# Antibody Fv variants against a ribbon-helix-helix protein

The starting design is an antibody Fv that the modelling cannot place with confidence on its target, a ribbon-helix-helix domain-containing protein from Alphaproteobacteria. All structures and outcomes here are computed predictions, not laboratory measurements.

Target sequence: MRKFSVIIAGRHATSISLEDEFYAALCALAAERNMTLNKLVTEIDGTRTTPNLSSALRLYVLKSLLEKLKSAQA

Starting Fv: VH: QVQLVQSGAEVKKPGASVKVSCKASGYTFIYYFMNWVRQAPRQGLEWMGMIFPYNGFTRYAQKFKDRVTMTRDTSTSTVYMELSSLRSEDTAVYYCARLPWVIDENEQNIYWGQGTLVTVSS VL: DIVMTQTPLSLSVTPGQPASISCRSSESLEDSYGDIELYWYLHKPGQPPQLLIYLNSYRYSGVPDRFSGSGSGTDFTLKISRVEAEDVGVYYCMQNYNHRRTFGGGTKVEIK

The predicted pose of the binder on its target:
Amino acid sequence: MRKFSVIIAGRHATSISLEDEFYAALCALAAERNMTLNKLVTEIDGTRTTPNLSSALRLYVLKSLLEKLKSAQA
Amino acid sequence: QVQLVQSGAEVKKPGASVKVSCKASGYTFIYYFMNWVRQAPRQGLEWMGMIFPYNGFTRYAQKFKDRVTMTRDTSTSTVYMELSSLRSEDTAVYYCARLPWVIDENEQNIYWGQGTLVTVSS
Amino acid sequence: DIVMTQTPLSLSVTPGQPASISCRSSESLEDSYGDIELYWYLHKPGQPPQLLIYLNSYRYSGVPDRFSGSGSGTDFTLKISRVEAEDVGVYYCMQNYNHRRTFGGGTKVEIK
């Protein structure tokens, strides 16, 4: 479990907990998009449809990896 | 406790290459970016690039991108920085560093290796 | 890469007096969300660089409240309200806007 703080939309720190594997994947996806982790989390928070930010981050990771898998199988 | 232990000092001729190692211990190696920063004599800090040991992703400063290669070995928790086509201006102390991606208020976020002096002289 | 320009190059300060260090970036460090990827480090002789301020205005844990960061766009400032003897060293601003970190040239602070 990795706990970290982010500054959402330049306003306030929000504490997030993610399993280490999800944290690492999220960091990799942020780096691929030329974004800091803080910017990526802010983007996901602003577009999420779920009330729980950690869940939205896990879903983002899952969807991103599924898309990569589809591209590799095509 | 977190440690970053670098390989020893090197003396090189112009045109040669150097490969500096940084062995990490005391944390889960693949979950943190590793940065390389150098400081030439009487000069400031200069970021060279970073590697994410999780998947090998690298990002290099534009100044170095044609001459630097960063790799990692997850089995030994070691990162490597190789700088080619050395010039006298590359004489510097080279540091590996775990610099904050995000702040974790419950731990120290910044760790530096001890530095590796690389001297380029004819 | 984004160029960070620090002024002054050096400061000689009477203990207890304020100090101000300026940092200018070649591109805006502000995104549409108001996030500013700017950091201030202090490099004391014989020690590794230490983080003072992250995300422009947040003091890192254990940093005295006499240190403050501010600014927007391309212009940023580190202020020390009362300089103490332990504040001697070289101060660097650093940006991480696009994962290609760049440091400013440094500002040496010393006691008069």

The prefixes H: and L: mark the binder's heavy and light chains, and unprefixed residues belong to the target. Numbering runs sequentially along each chain. Each mutant is compared with the reference, the best design so far, which at first is the starting Fv.

## H:Y54T

Replacing this CDR-H2 tyrosine with threonine lowers computed binding. Neither version has a dependable pose, so contacts cannot explain the drop, though the loss of a broad aromatic surface may matter.

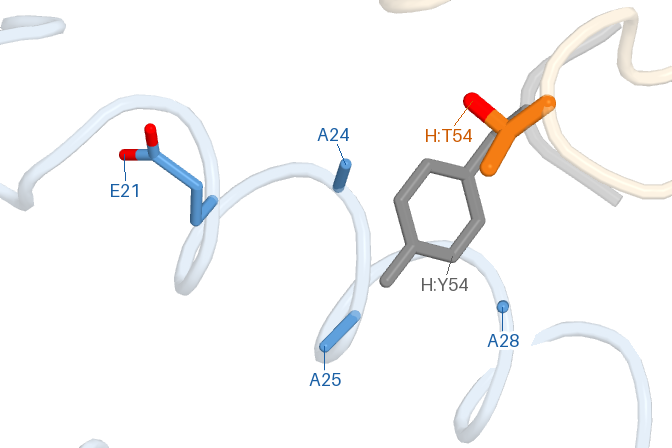
H:Y54T, with the old side chain in gray, the new one in orange and target residues E21, A24, A25 and A28 in blue. Here and below, any dashes link polar atoms that lie close in one sampled model; only those that persist from model to model count as bonds in the text.

## L:E37D

Computed binding goes down with aspartate in place of this CDR-L1 glutamate. The placement is uncertain before and after. Because the charge is preserved, the shorter reach is a plausible cause.

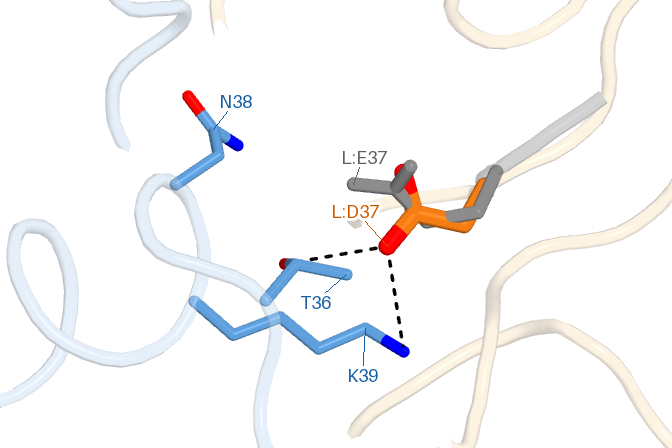
L:E37D with target residues T36, N38 and K39.

## H:F33A

Trimming this CDR-H1 phenylalanine to alanine reduces computed binding. The replacement removes a hydrophobic ring, but with both poses unsettled, no lost contact can be named.

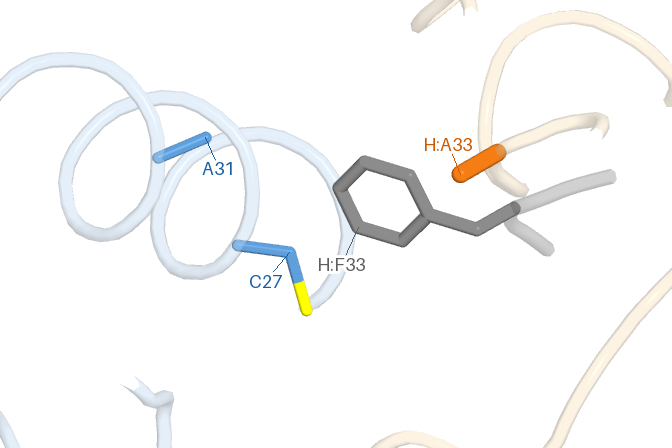
H:F33A with target residues C27 and A31.

## H:F52R

With arginine replacing phenylalanine in CDR-H2, computed binding falls. Neither model docks reliably, so one can only suppose that a flexible, charged chain is a poor substitute for a nonpolar ring.

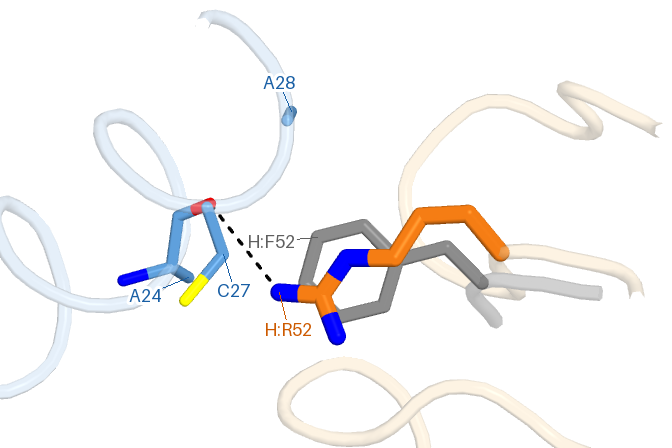
H:F52R with target residues A24, C27 and A28.

## H:V102R

Exchanging valine for arginine in CDR-H3 takes computed binding down. Added bulk or charge could be responsible, but there is no trustworthy interface in which to check.

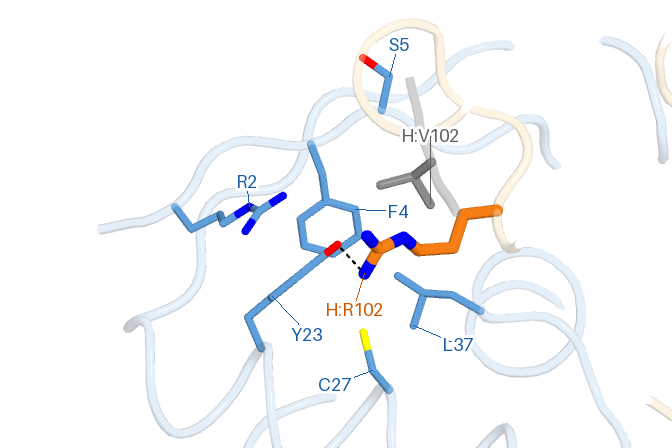
H:V102R with target residues including F4, Y23 and L37.

## H:R59Q

Computed binding drops when this CDR-H2 arginine becomes glutamine. The side chain stays polar but is shorter and neutral. With both placements in doubt, the result is unexplained.

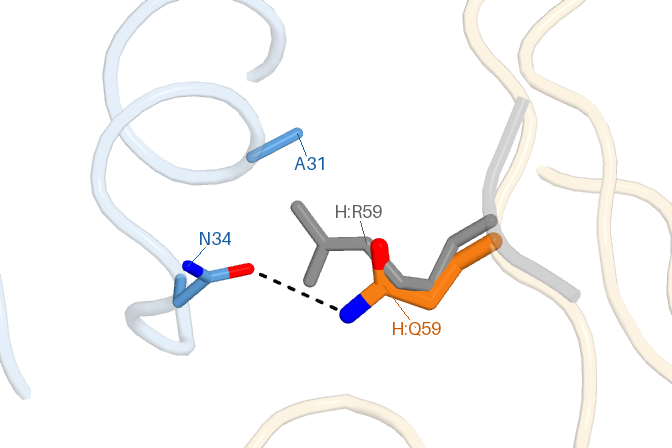
H:R59Q with target residues A31 and N34.

## H:F33V

Valine at this CDR-H1 position lowers computed binding, and the starting Fv remains the reference. No contacts can be assigned, but alanine and valine together suggest that a small hydrophobic group cannot stand in for the ring.

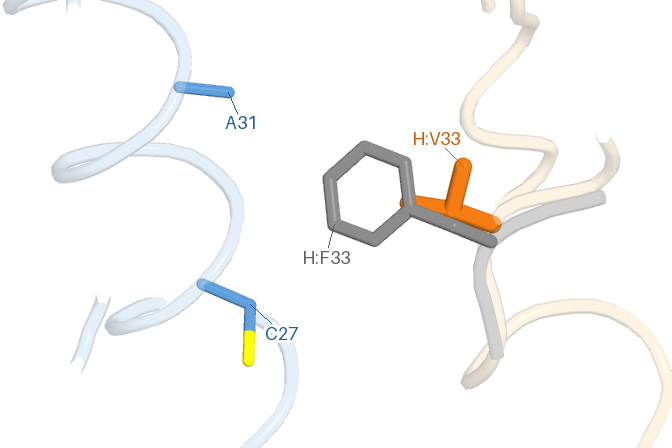
H:F33V with target residues C27 and A31.

## L:D35I

Computed binding goes up when isoleucine replaces this CDR-L1 aspartate. The previously unsettled Fv now takes a well-defined position, with L:I35 resting against the target's I7. A nonpolar side chain probably suits that hydrophobic neighbour better than a carboxylate, which is costly to remove from water. This mutant becomes the reference.

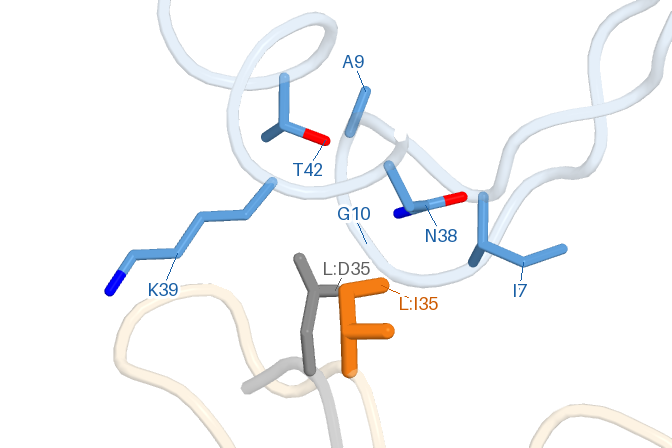
L:D35I with target residues including I7, N38 and K39.

## H:F52M

Methionine at this CDR-H2 position sends computed binding sharply down. In the reference, H:F52 lies against A24, C27 and A28 on a target helix, whereas the mutant can no longer be placed reliably. These small residues likely offer a shallow surface that a flat, rigid ring covers better than a flexible chain.

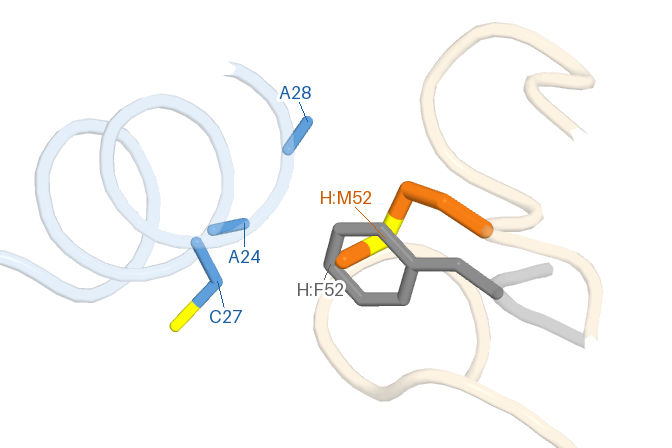
H:F52M with target residues A24, C27 and A28.

## L:Y33G

Computed binding holds about level when this CDR-L1 tyrosine becomes glycine. The ring touches K39, T42 and E43, while glycine makes no lasting contact. Elsewhere, H:F33 gains packing against A31. The tyrosine's contacts may be dispensable, or that gain may offset their loss. The reference keeps tyrosine.

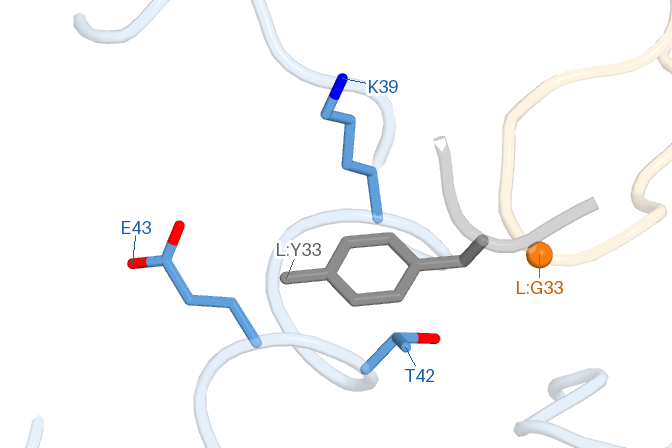
L:Y33G with target residues K39, T42 and E43.

## H:D104E

Lengthening this CDR-H3 aspartate to glutamate raises computed binding. Aspartate only grazes R2, K3 and F4 on a target strand, but glutamate forms a salt bridge with R2, presumably because the extra methylene brings its charge within reach.

Elsewhere, H:Y31 gains a backbone hydrogen bond to R2, and H:E105 packs against K3 and pairs with it backbone to backbone, while L:L55 loses contact with I7. The replacement joins L:D35I in the reference.

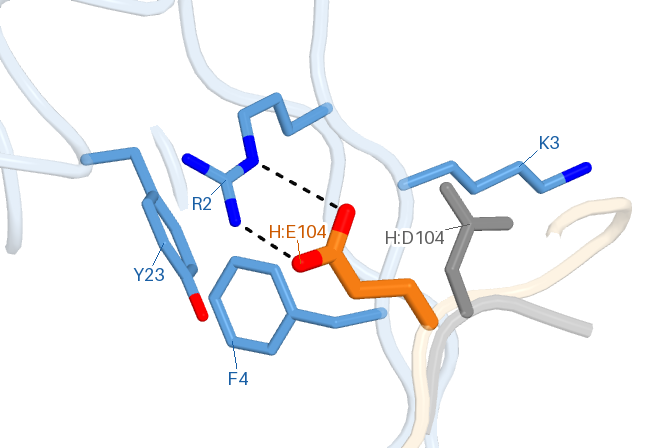
H:D104E with target residues R2, K3, F4 and Y23.

## H:F52V

Computed binding falls steeply with valine at this CDR-H2 site. Phenylalanine spans A24, C27 and A28, but valine reaches only A28, so it is probably too small for the patch.

The hydrogen bond from H:Y31 to R2 and the packing of L:I35 against I7 also disappear. New hydrogen bonds from H:Y32 to R2 and H:N55 to E32, and contact between H:F33 and C27, evidently do not compensate.

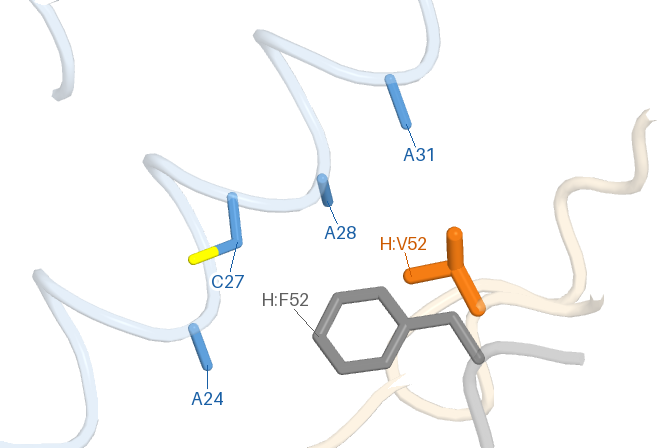
H:F52V with target residues A24, C27, A28 and A31.

## L:E37L

Leucine in place of this CDR-L1 glutamate causes a large drop in computed binding. Glutamate sits against T36 and hydrogen-bonds to it. The leucine side chain cannot form that bond, and the whole pose becomes uncertain. Taken with the aspartate mutant, this suggests a need for both a hydrogen-bond acceptor and enough length to deliver it.

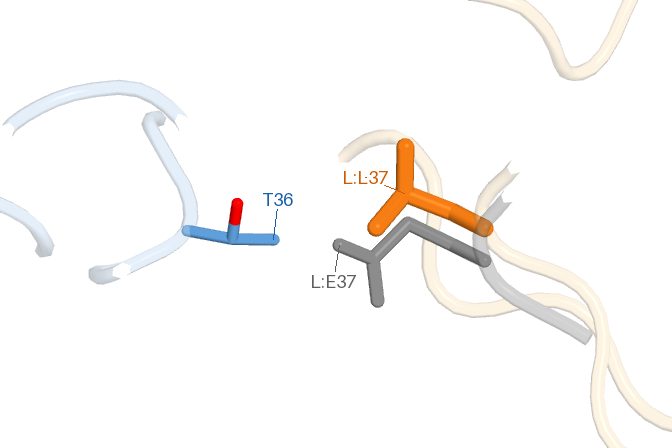
L:E37L with target residue T36.

## L:H99I

Swapping histidine for isoleucine in CDR-L3 moves computed binding up. Histidine lies along the target loop of N34, M35 and T36, hydrogen-bonding to the backbone of M35 and T36. Isoleucine gives up those bonds but keeps the packing and extends it to A31.

In addition, H:R59 settles against N34, H:W101 meets T36, and L:D31 forms a salt bridge with K39. A closer overall fit seems to outweigh the lost bonds. The replacement is carried forward into the reference.

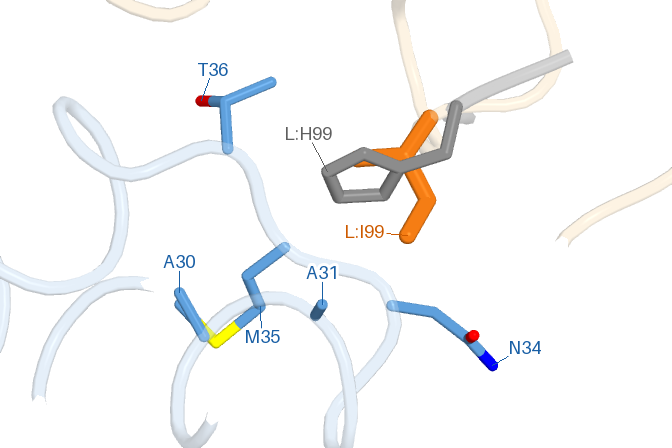
L:H99I with target residues including A31, N34, M35 and T36.

## H:R59S

Serine at this CDR-H2 position leaves computed binding about the same, and the reference stands. Arginine touches and hydrogen-bonds to N34, whereas serine has no persistent partner. That interaction appears to add little here, and it does not explain why glutamine fares worse in the starting background.

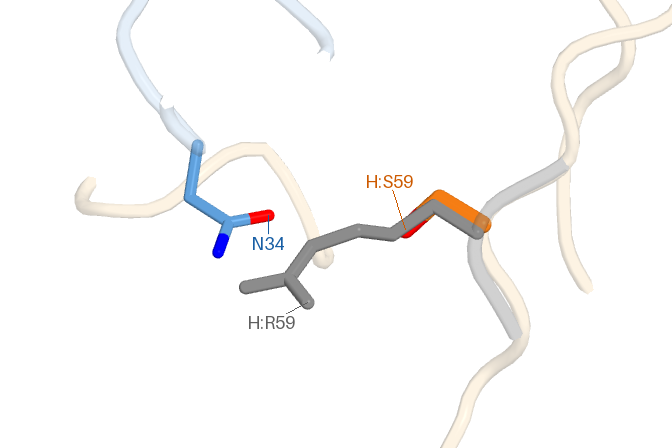
H:R59S with target residue N34.

## H:F52H

When this CDR-H2 phenylalanine becomes histidine, computed binding goes far down. Histidine hydrogen-bonds to the backbone of A24 and still touches A28, but no longer packs against A24 or C27. A smaller, polar ring apparently suits this nonpolar patch poorly.

The hydrogen bond to R2 also shifts from H:Y31 to H:Y32, H:R59 loses its packing against N34, and the salt bridge between L:D31 and K39 gives way to simple contact.

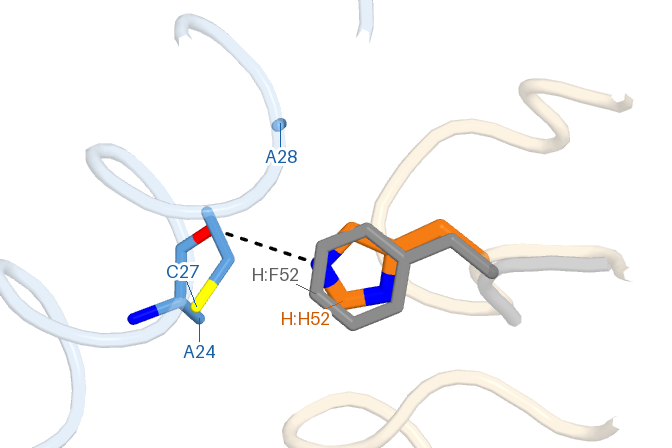
H:F52H with target residues A24, C27 and A28.

## H:Y54W

Computed binding is essentially unchanged with tryptophan replacing this CDR-H2 tyrosine. Both cover A24, A25 and A28, so the larger ring finds no new partner. Given the drop with threonine, an aromatic face may be what this alanine-rich surface favors. Tyrosine stays in the reference.

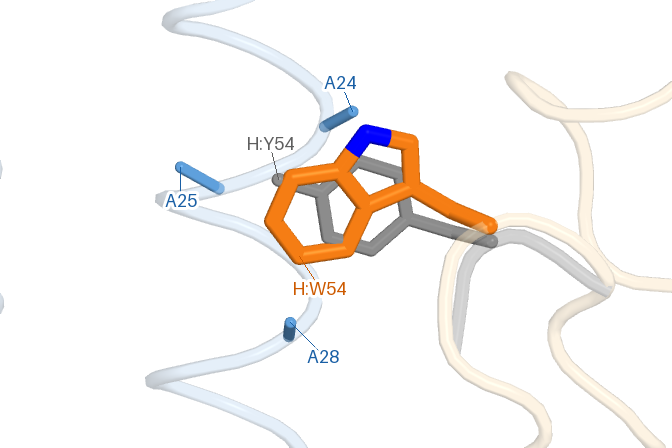
H:Y54W with target residues A24, A25 and A28.

## H:Y31D

Turning this CDR-H1 tyrosine into aspartate makes little difference to computed binding. Tyrosine rests against D20 and A24, and its backbone hydrogen-bonds to R2. Aspartate instead forms a salt bridge with R2, to which H:Y32 gains a hydrogen bond, but it also puts negative charge near D20. The gains and losses plausibly cancel, and the reference is unchanged.

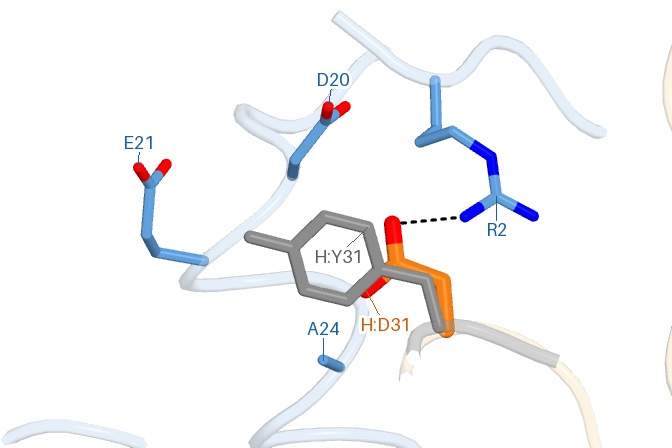
H:Y31D with target residues R2, D20, E21 and A24.

## L:D35I, H:D104E and L:H99I together

The best design overall carries these three replacements. Its computed binding is far above that of the starting Fv, and its interface is predicted with confidence.

Final Fv: VH: QVQLVQSGAEVKKPGASVKVSCKASGYTFIYYFMNWVRQAPRQGLEWMGMIFPYNGFTRYAQKFKDRVTMTRDTSTSTVYMELSSLRSEDTAVYYCARLPWVIEENEQNIYWGQGTLVTVSS VL: DIVMTQTPLSLSVTPGQPASISCRSSESLEDSYGIIELYWYLHKPGQPPQLLIYLNSYRYSGVPDRFSGSGSGTDFTLKISRVEAEDVGVYYCMQNYNIRRTFGGGTKVEIK

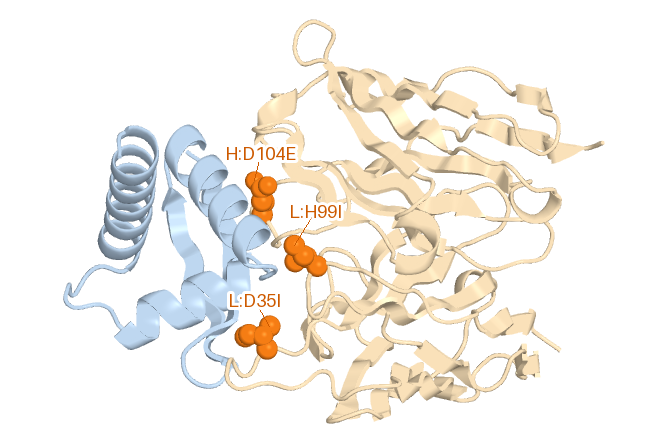
The whole final complex, with the target in pale blue, the binder in pale orange and the side chains that differ from the start as orange spheres.

## What the predictions favor

On the target helix from Y23 to A31, the predictions favor broad, largely nonpolar rings. H:F52 is the clearest case, since arginine, methionine, valine and histidine all lower computed binding. H:Y54 can be tyrosine or tryptophan, and H:F33 does better than smaller residues. H:W101 and H:V102 also pack here and against L37, though the tryptophan is untested.

Along the target strand, the preferred arrangement is a long acidic side chain at H:E104 to reach R2 and a hydrophobic one at L:I35 beside I7, with H:I103 and H:E105 providing backbone pairing. At the loop from N34 to T36, the models favor aliphatic packing from L:I99 and a hydrogen bond from the full-length glutamate L:E37.

H:Y31, H:R59 and L:Y33 each tolerate a very different side chain, so a visible contact is not always an important one. The changes to avoid, by these predictions, are shrinking the rings at H:F33, H:F52 or H:Y54, putting arginine at H:F52 or H:V102, and shortening L:E37 or making it nonpolar.